Mutating a minibinder against a BACON domain-containing protein

Our target is a BACON domain-containing protein from Bacteroidales, possibly just one domain of it.

Target sequence: MKRLNFFKLLSLVMFSIFSSCSTPSFEETIDGKQSDTIGLSINDTTVDSNGKQLTATTQGMNWKFSEIYDNSKMIEFDNQTTLPFSINGEWFSIVKQSETKFAINVSPNKTGKCRVLEIVMVDRNYSCRLNISQNK

Starting minibinder: SKEEIIEKIIKIIEKLIDIVEKLLNINPEKYIEKIKKILKIIDKLLQILEKIAPDDNEEAAEVLEEAWLFVNKVKYFIYRLRKALAQ

Modelled complex:
């Protein structure tokens, strides 16, 4: 099936709408409460300008990364079944270390502006979002 | 046969995905509620497909993975669209 190519185009159109340091609520527009089959260990986090490494774990084993945004700019990537694998942006890297563990590395921020890494994860019909904001 | 039912469900899912893609291209703001309704139908069909398809049916497994990803991506797109409109 080749339907995912339309998804990338559609995400590209939306992704230039927002530029903000603040993190809007995800739950207000997603179709109500679903059973959390991911069980993500960390919440939205703000890091200082020096950079940081974060580690996340999950209770579920069947999730995958769905969408990743550098502020509002979509990052292209493919999930891989061979672990570990990395997704790299200009100022961050995400390493899926196992089916239940990934690390986020955030570089020092020399831009003079706040920046946000937005990670969307999915498992079947459930999704969740993790925002990592970095101070100027 | 069971395999014929599976193939029909897959084809219906594919057609519904095509409809959602067309509505998104025409005017996502106007068709948000219709798109949400179609996504719920796709999700229900995917749950049925997951229950009836044998584990070794590779076509069904690909459809399950790709179509649920599509559903979640469209839901996330609608979320971002509604946020933009609220501002």
């Amino acid at each position: 099936m080749k339907r995912l190519n339309f998804f990338k185009l559609l995400s590209l159109v939306m992704f230039s709408i927002f530029s903000s340091c603040s993190t809007p609520s995800f739950e207000e527009t997603i179709d109500g409460k679903q059973s959390d089959t991911i069980g993500l260990s960390i919440n939205d986090t703000t890091v200082d300008s020096n950079g940081k490494q974060l580690t996340a774990t999950t209770q579920g084993m069947n999730w995958k990364f769905s969408e990743i945004y550098d502020n509002s700019k979509m990052i292209e990537f493919d999930n891989q079944t061979t672990l570990p694998f990395s997704i790299n942006g200009e100022w961050f890297s995400i390493v899926k270390q196992s089916e239940t563990k990934f690390a986020i590395n955030v570089s020092p921020n020399k831009t003079g502006k706040c920046r946000v890494l937005e990670i969307v994860m999915v498992d079947r019909n459930y999704s969740c979002r993790l925002n990592i904001s970095q101070n100027k | 046969s069971k395999e014929e039912i599976i193939e029909k469900i897959i084809k219906i899912i594919e057609k519904l995905i095509d409809i959602v893609e067309k509505l998104l291209n025409i005017n996502p703001e106007k068709y948000i509620e219709k798109i949400k309704k179609i996504l719920k139908i796709i999700d229900k069909l995917l749950q049925i497909l997951e229950k009836i398809a044998p584990d070794d049916n590779e076509e069904a497994a690909e459809v399950l993975e790709e179509a649920w990803l599509f559903v979640n991506k469209v839901k996330y797109f609608i979320y971002r669209l509604r946020k933009a409109l609220a501002q």

All the structures here are computed, so every effect on binding is a prediction and not a measurement.

We begin with Asp18Leu/Glu66Ser, in the binder's first and third helices, and the prediction hardly moves. Position 18 has no lasting contact with the target as either residue. Glu66 only grazes target Leu4, whereas the serine rests against target Phe6 in a shifted pose. The rearrangement brings no net benefit, and the starting design remains our reference, the design each mutant is built on and compared with.

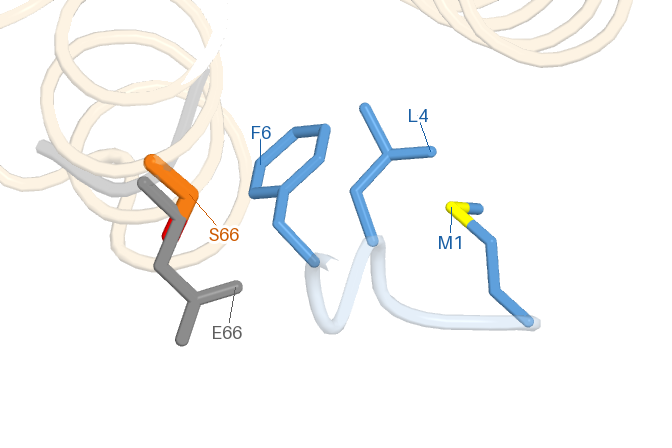
Glu66Ser near target Met1, Leu4 and Phe6, with the old side chain gray, the new one orange and target residues blue. Here and below, any dashes link polar atoms that lie close in one sampled model; the text goes by what most predictions agree on, which may be fewer bonds.

Asn25Glu/Val71Ala, again in the first and third helices, comes out ahead in the prediction. Asn25 has no regular partner, but the longer glutamate reaches target Phe6, while position 71 stays out of contact. Binder Leu24 also meets Phe6, and binder Asp18 and Glu21 form salt bridges with target Arg3. The first helix seems better engaged, though we cannot say which mutation is responsible. Both go into the new reference.

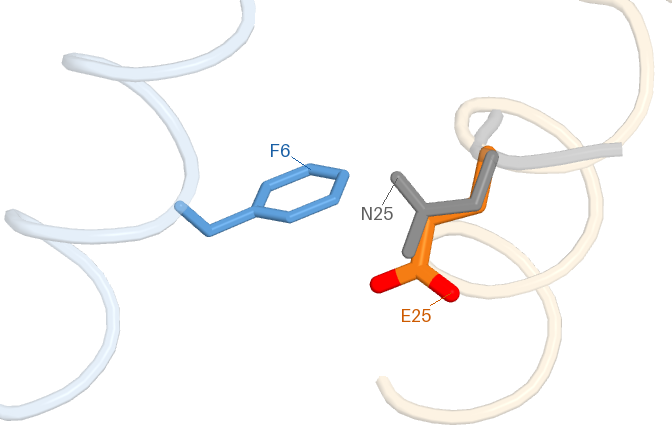
Asn25Glu beside target Phe6.

With Glu65Ile/Tyr76Ser, both in the third helix, the binder is far less likely to bind, by the model. In the reference, Glu65 pairs with target Lys64, and Tyr76 lies among target Phe26, Glu67, Tyr69, Val120 and Arg129 while hydrogen bonding to Glu118. The mutant cannot be placed reliably on the target. Losing a charge and a large ring together could explain that, and we keep neither mutation.

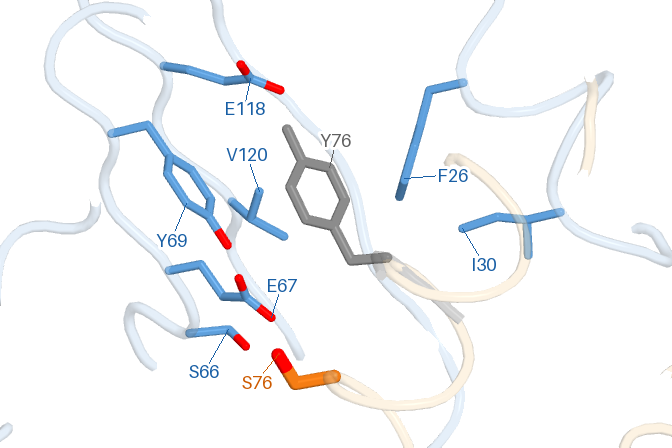
Tyr76Ser laid onto the earlier pose, with target Phe26, Glu67, Tyr69, Glu118 and Val120.

Next is Lys73Val, in the third helix, and the modelled interface deteriorates sharply. The lysine lies against target Phe7 and Glu67 and hydrogen bonds to the backbone of Ser66. With valine, no dependable pose emerges. A short, branched side chain presumably cannot replace a long one that offers both a greasy stem and a charged tip. Lys73 stays.

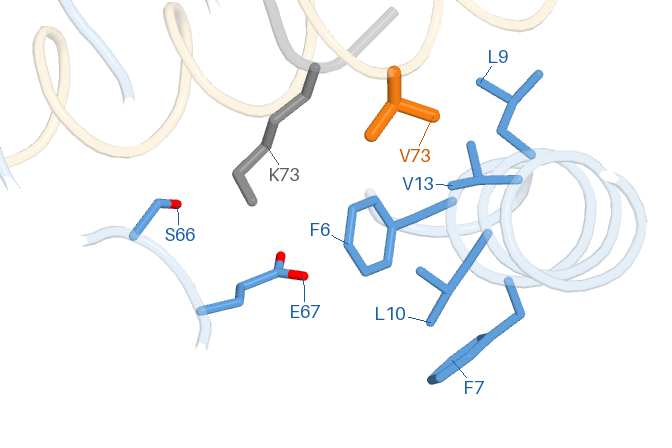
Lys73Val with target Phe7, Ser66 and Glu67.

Its neighbor changes in Asn72Ser, which is more likely to bind, by the model. The asparagine touches target Val122 and hydrogen bonds to the backbone of Arg124. Serine keeps the Val122 contact but bonds to target Ser66 and Ser127 instead, and binder Lys73 gains a salt bridge with target Glu67. A small hydroxyl side chain appears to fit well against these strands. This mutant becomes the reference.

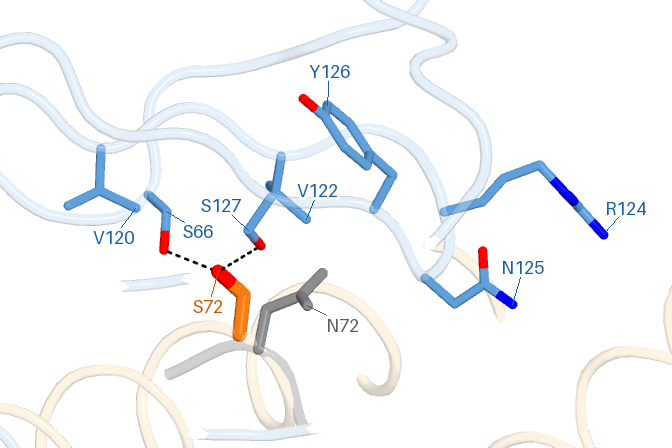
Asn72Ser among target Ser66, Val122, Arg124 and Ser127.

Now Tyr76Ser on its own comes out far behind in the prediction. Serine manages a hydrogen bond to target Glu67, but the ring's broad packing and its bond to target Glu118 are gone. The pose shifts, and binder Lys73 loses its bonds to target Ser66 and Glu67. The tyrosine seems to anchor this part of the helix, so we retain it.

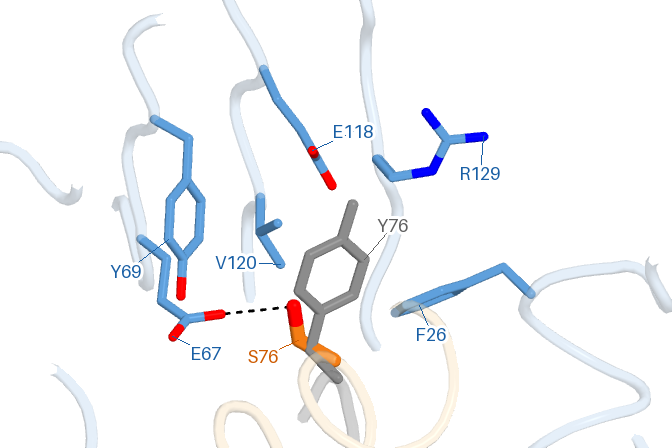
Tyr76Ser with target Phe26, Glu67, Tyr69, Glu118, Val120 and Arg129.

For Glu21Leu/Ser72Ala, in the first and third helices, the modelled interface deteriorates. Glu21 pairs with target Arg3 and touches Phe6, whereas leucine moves onto target Leu9 and Leu10 as the pose shifts. Ala72 still touches target Val122 but has no hydroxyl for Ser66 and Ser127. Either loss of polar bonding could be the cause, and the reference stands.

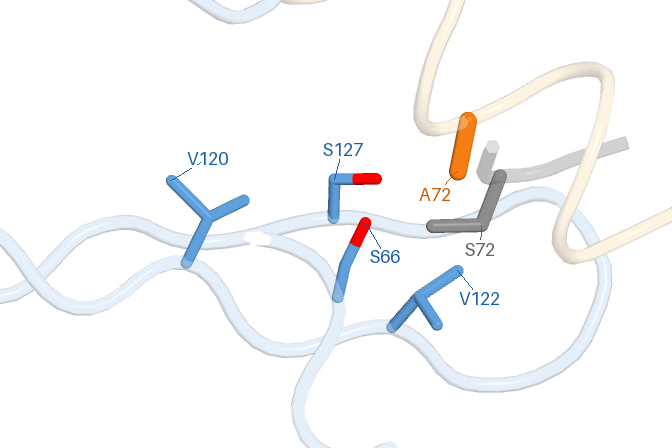
Ser72Ala with target Ser66, Val122 and Ser127.

Tyr79Ile, further along the third helix, is less likely to bind, by the model. The tyrosine rests on target Phe26 and Arg129 and hydrogen bonds to Arg129 and the backbone of Pro24. Isoleucine only lies against target Glu28. New bonds appear elsewhere, but binder Ser72 loses its hydrogen bonds. This spot seems to suit a ring with a polar tip, and Tyr79 remains.

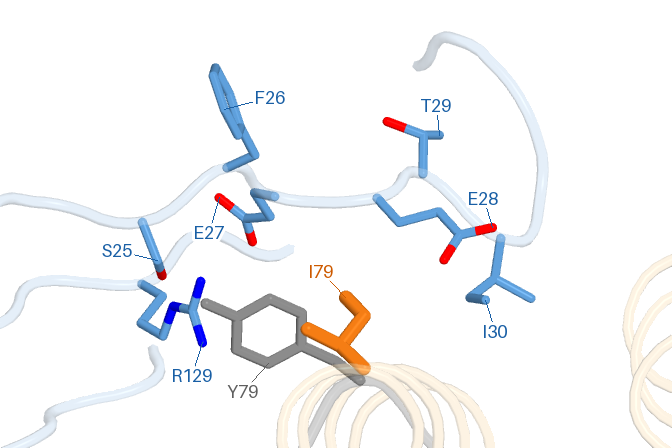
Tyr79Ile with target Phe26, Glu28 and Arg129.

Glu25Asn/Lys36Glu, in the first and second helices, comes out level in the prediction. Restoring asparagine gives up the contact with target Phe6, and the glutamate at 36 drops the lysine's contact with target Ile30. Neither contact looks essential, unless the two mutations offset each other, which cautions us against crediting Glu25 alone for the earlier gain. The reference is unchanged.

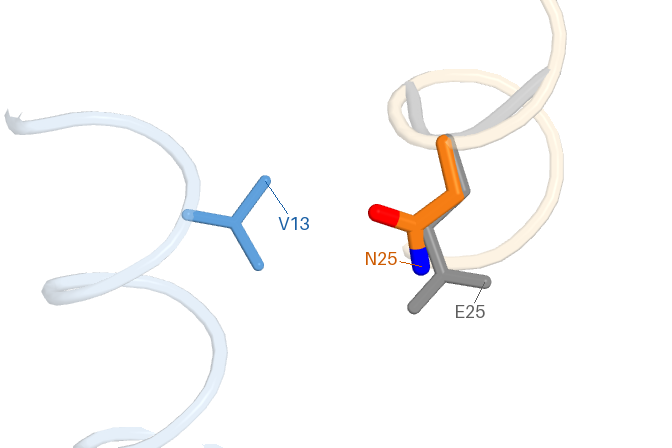
Glu25Asn near target Val13, with the old binder laid onto the new pose.

With Asp43Leu/Leu69Val, in the second and third helices, the modelled interface deteriorates greatly. Asp43 hydrogen bonds to target Asn125, while the leucine that replaces it sits against target Asp31, a poor partner for a hydrocarbon. Leu69 covers target Lys64 and Ser66, which the shorter valine scarcely reaches. Binder Lys73 and Arg80 also lose their salt bridges. The blame could lie with either mutation, and both are dropped.

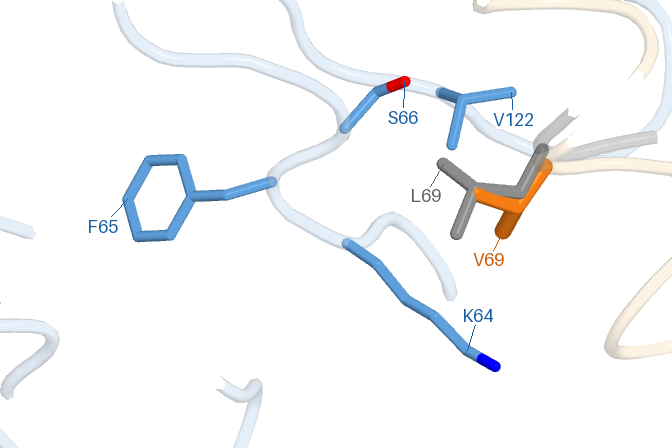
Leu69Val with target Lys64, Ser66 and Val122.

Lys36Glu/Lys83Ile, in the second helix and near the end of the third, comes out ahead in the prediction. Position 36 again lets go of target Ile30. Lys83 touches target Pro24, whereas the isoleucine settles against target Ile17, a natural hydrophobic match. Binder Lys75 also moves from target Ile30 to Glu28. Since Lys36Glu has already appeared in a neutral pair, Ile83 is a plausible source of the gain, but it is not tested alone. The reference takes up both.

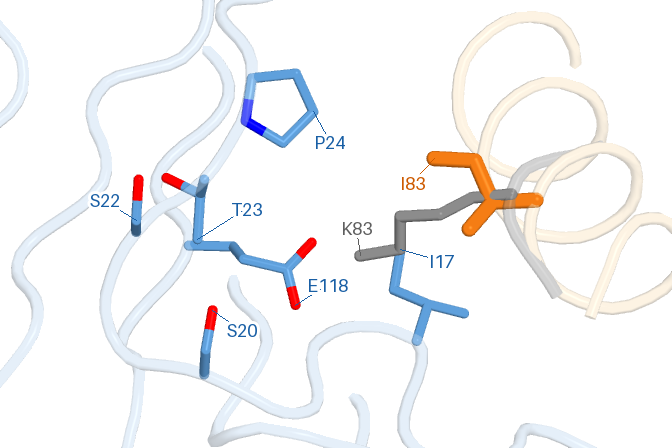
Lys83Ile with target Ile17 and Pro24.

Tyr76Phe removes just a hydroxyl from the third helix, and the mutant is much less likely to bind, by the model. The ring still lies against target Tyr69, Val120 and Arg129, but it leaves Phe26 and cannot hydrogen bond to Glu118 or Arg129. Taken with the serine result, this suggests that the site needs both the ring and the hydroxyl at its far end. We keep the tyrosine.

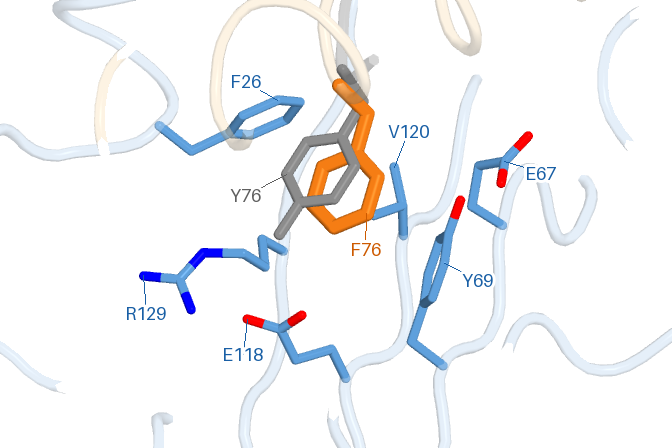
Tyr76Phe with target Phe26, Tyr69, Glu118, Val120 and Arg129.

Glu50Lys/Gln87Asn, in the second helix and at the binder's C-terminus, falls far behind in the prediction. In the reference, Glu50 forms a salt bridge with target Arg124, and Gln87 hydrogen bonds to the backbone of target Ile17. The mutant has no trustworthy pose. Repulsion between lysine and arginine is an obvious suspect, although the shorter asparagine may also matter. Neither is carried forward.

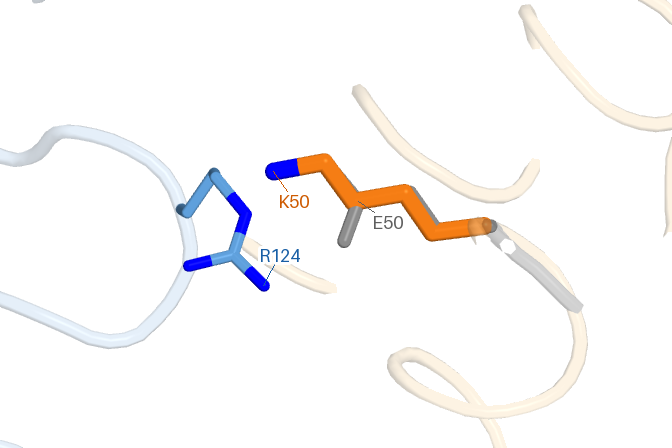
Glu50Lys laid onto the earlier pose, beside target Arg124.

Under Lys75Gln/Arg80Gln, both in the third helix, the modelled interface deteriorates severely. Lys75 pairs with target Glu28. Arg80 pairs with target Glu118, bonds to the backbone of Phe15 and lies along Met14, Ile17 and Tyr69. Glutamine is polar but uncharged, so it can form neither salt bridge, which may be why the mutant finds no convincing placement. We cannot separate the two losses, and both basic residues stay.

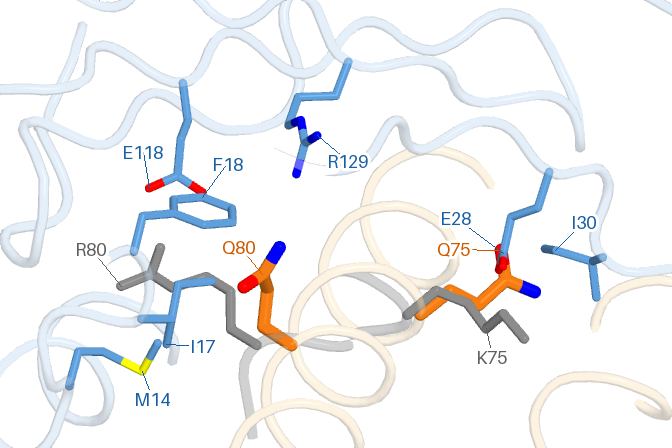
Lys75Gln/Arg80Gln laid onto the earlier pose, with target Met14, Ile17, Glu28 and Glu118.

Ala67Leu/Leu69Tyr, also in the third helix, is far less likely to bind, by the model. Ala67 just brushes target Met1, and leucine there finds no stable partner. Leu69 rests on target Ser66, while tyrosine spreads to Lys64 and Val122 and bonds to the backbone of Phe65. However, binder Asp43 loses its hold on target Ile30 and Asn125. The extra bulk may disturb how the helices sit, though the contacts do not settle it. The reference stands.

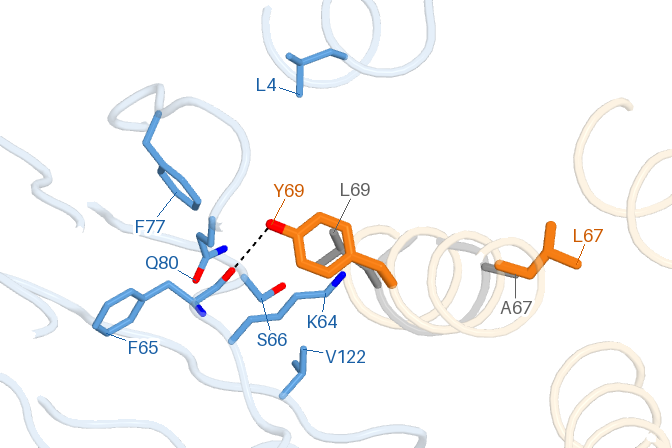
Ala67Leu/Leu69Tyr with target Leu4, Lys64, Phe65, Ser66 and Val122.

Glu50Asp/Ala67Ser, in the second and third helices, comes out behind in the prediction. Aspartate preserves the salt bridge with target Arg124 but not the glutamate's packing against it, and Ser67 loses the alanine's faint touch on target Met1. Reach may matter at position 50, or the cost may come from both new residues being poorer helix formers. We keep neither.

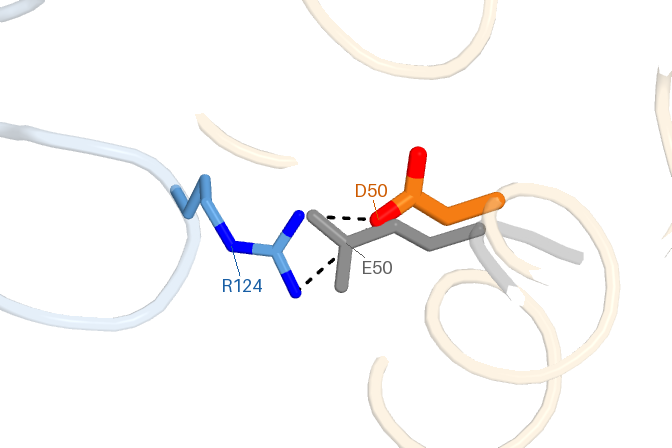
Glu50Asp beside target Arg124.

With Lys75Ser/Tyr79Asp, a turn apart on the third helix, the binder is much less likely to bind, by the model. The mutations remove the lysine that pairs with target Glu28 and the tyrosine that meets target Phe26 and Arg129, and no reliable pose results. Both replacements are short, and together they make the helix more negative near an acidic stretch of the target, which probably hurts. Both are set aside.

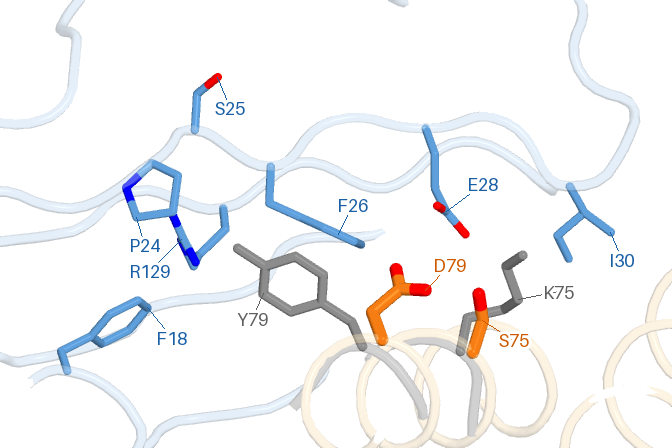
Lys75Ser/Tyr79Asp laid onto the earlier pose, with target Phe26, Glu28 and Arg129.

For Glu65Ile by itself, early in the third helix, the modelled interface deteriorates. Isoleucine still touches target Lys64 but cannot form the glutamate's salt bridge, and binder Arg80 loses its bond to the backbone of target Phe15. The charge pair seems useful, though losing it costs less than either single mutation of Tyr76. Glu65 stays.

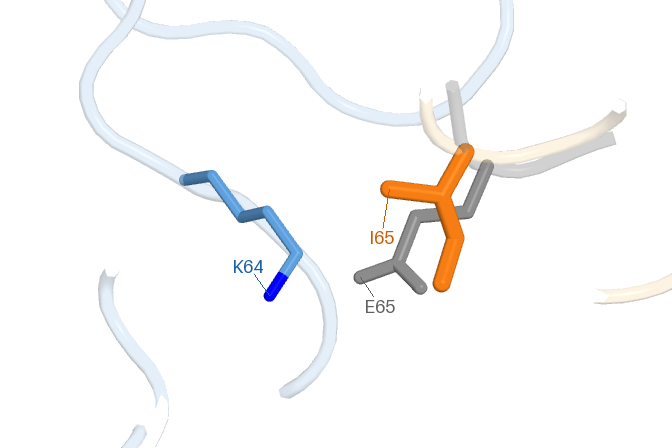
Glu65Ile beside target Lys64.

Leu24Phe/Glu62Gln, in the first and third helices, is about as likely to bind as the reference, by the model. The phenylalanine keeps the leucine's contact with target Phe6 and adds Leu10, but binder Glu25 slips off Phe6. Gln62 gives up a marginal contact with target Met1. This edge apparently accepts a larger hydrophobic residue without rewarding it, so the reference holds.

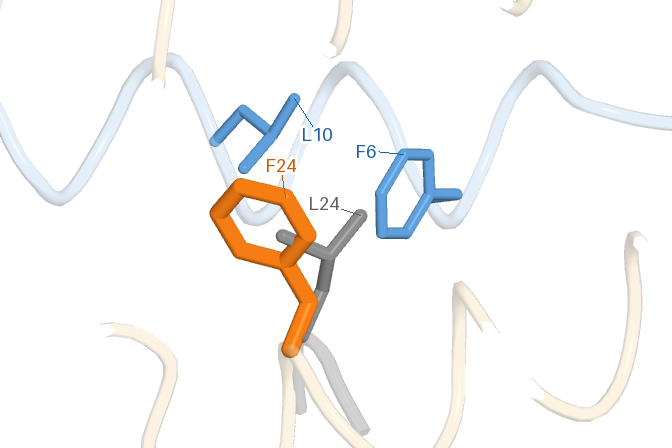
Leu24Phe with target Phe6 and Leu10.

The best design overall is therefore the one carrying Asn25Glu/Lys36Glu/Val71Ala/Asn72Ser/Lys83Ile. It comes out far ahead of the start in the prediction, with a confidently modelled interface.

Final minibinder: SKEEIIEKIIKIIEKLIDIVEKLLEINPEKYIEKIEKILKIIDKLLQILEKIAPDDNEEAAEVLEEAWLFASKVKYFIYRLRIALAQ

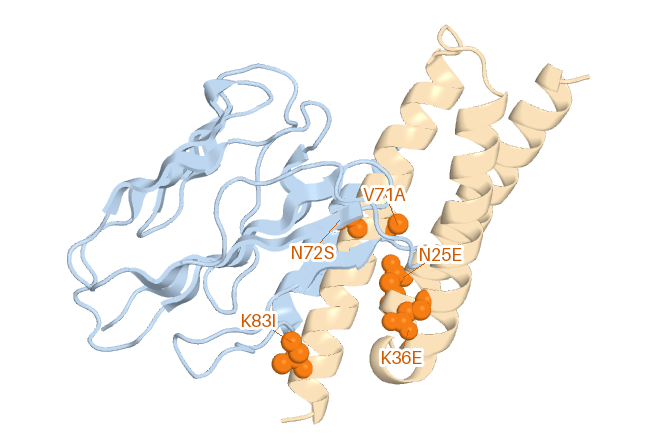
The whole final complex, with the target pale blue, the binder pale orange and the side chains that differ from the start as orange spheres.

So what does this target want? The predictions favor an interface carried by the binder's third helix. The clearest preferences come from single mutations: tyrosine at 76, with its ring against target Phe26, Tyr69 and Val120 and its hydroxyl at Glu118 and Arg129; a long, basic residue at 73, spanning target Phe7 and Glu67; a small serine at 72, between target Ser66 and Ser127; tyrosine at 79, against target Phe26 and Arg129; and glutamate at 65, opposite target Lys64.

Less certainly, because the evidence comes from paired mutations, they favor matching charges around that core, with binder Lys75 and Arg80 facing target Glu28 and Glu118, and binder Glu50 and Glu21 facing target Arg124 and Arg3. With the same caution, they favor binder Asp43 by target Asn125, a medium-sized leucine at 69 and a hydrophobic residue at 83 by target Ile17.

The changes to avoid, on these predictions, are stripping the ring or hydroxyl from the binder's tyrosines, neutralizing or reversing its paired charges, and swapping polar bonds for hydrophobic bulk. Touching more of the target does not in itself improve the modelled interface.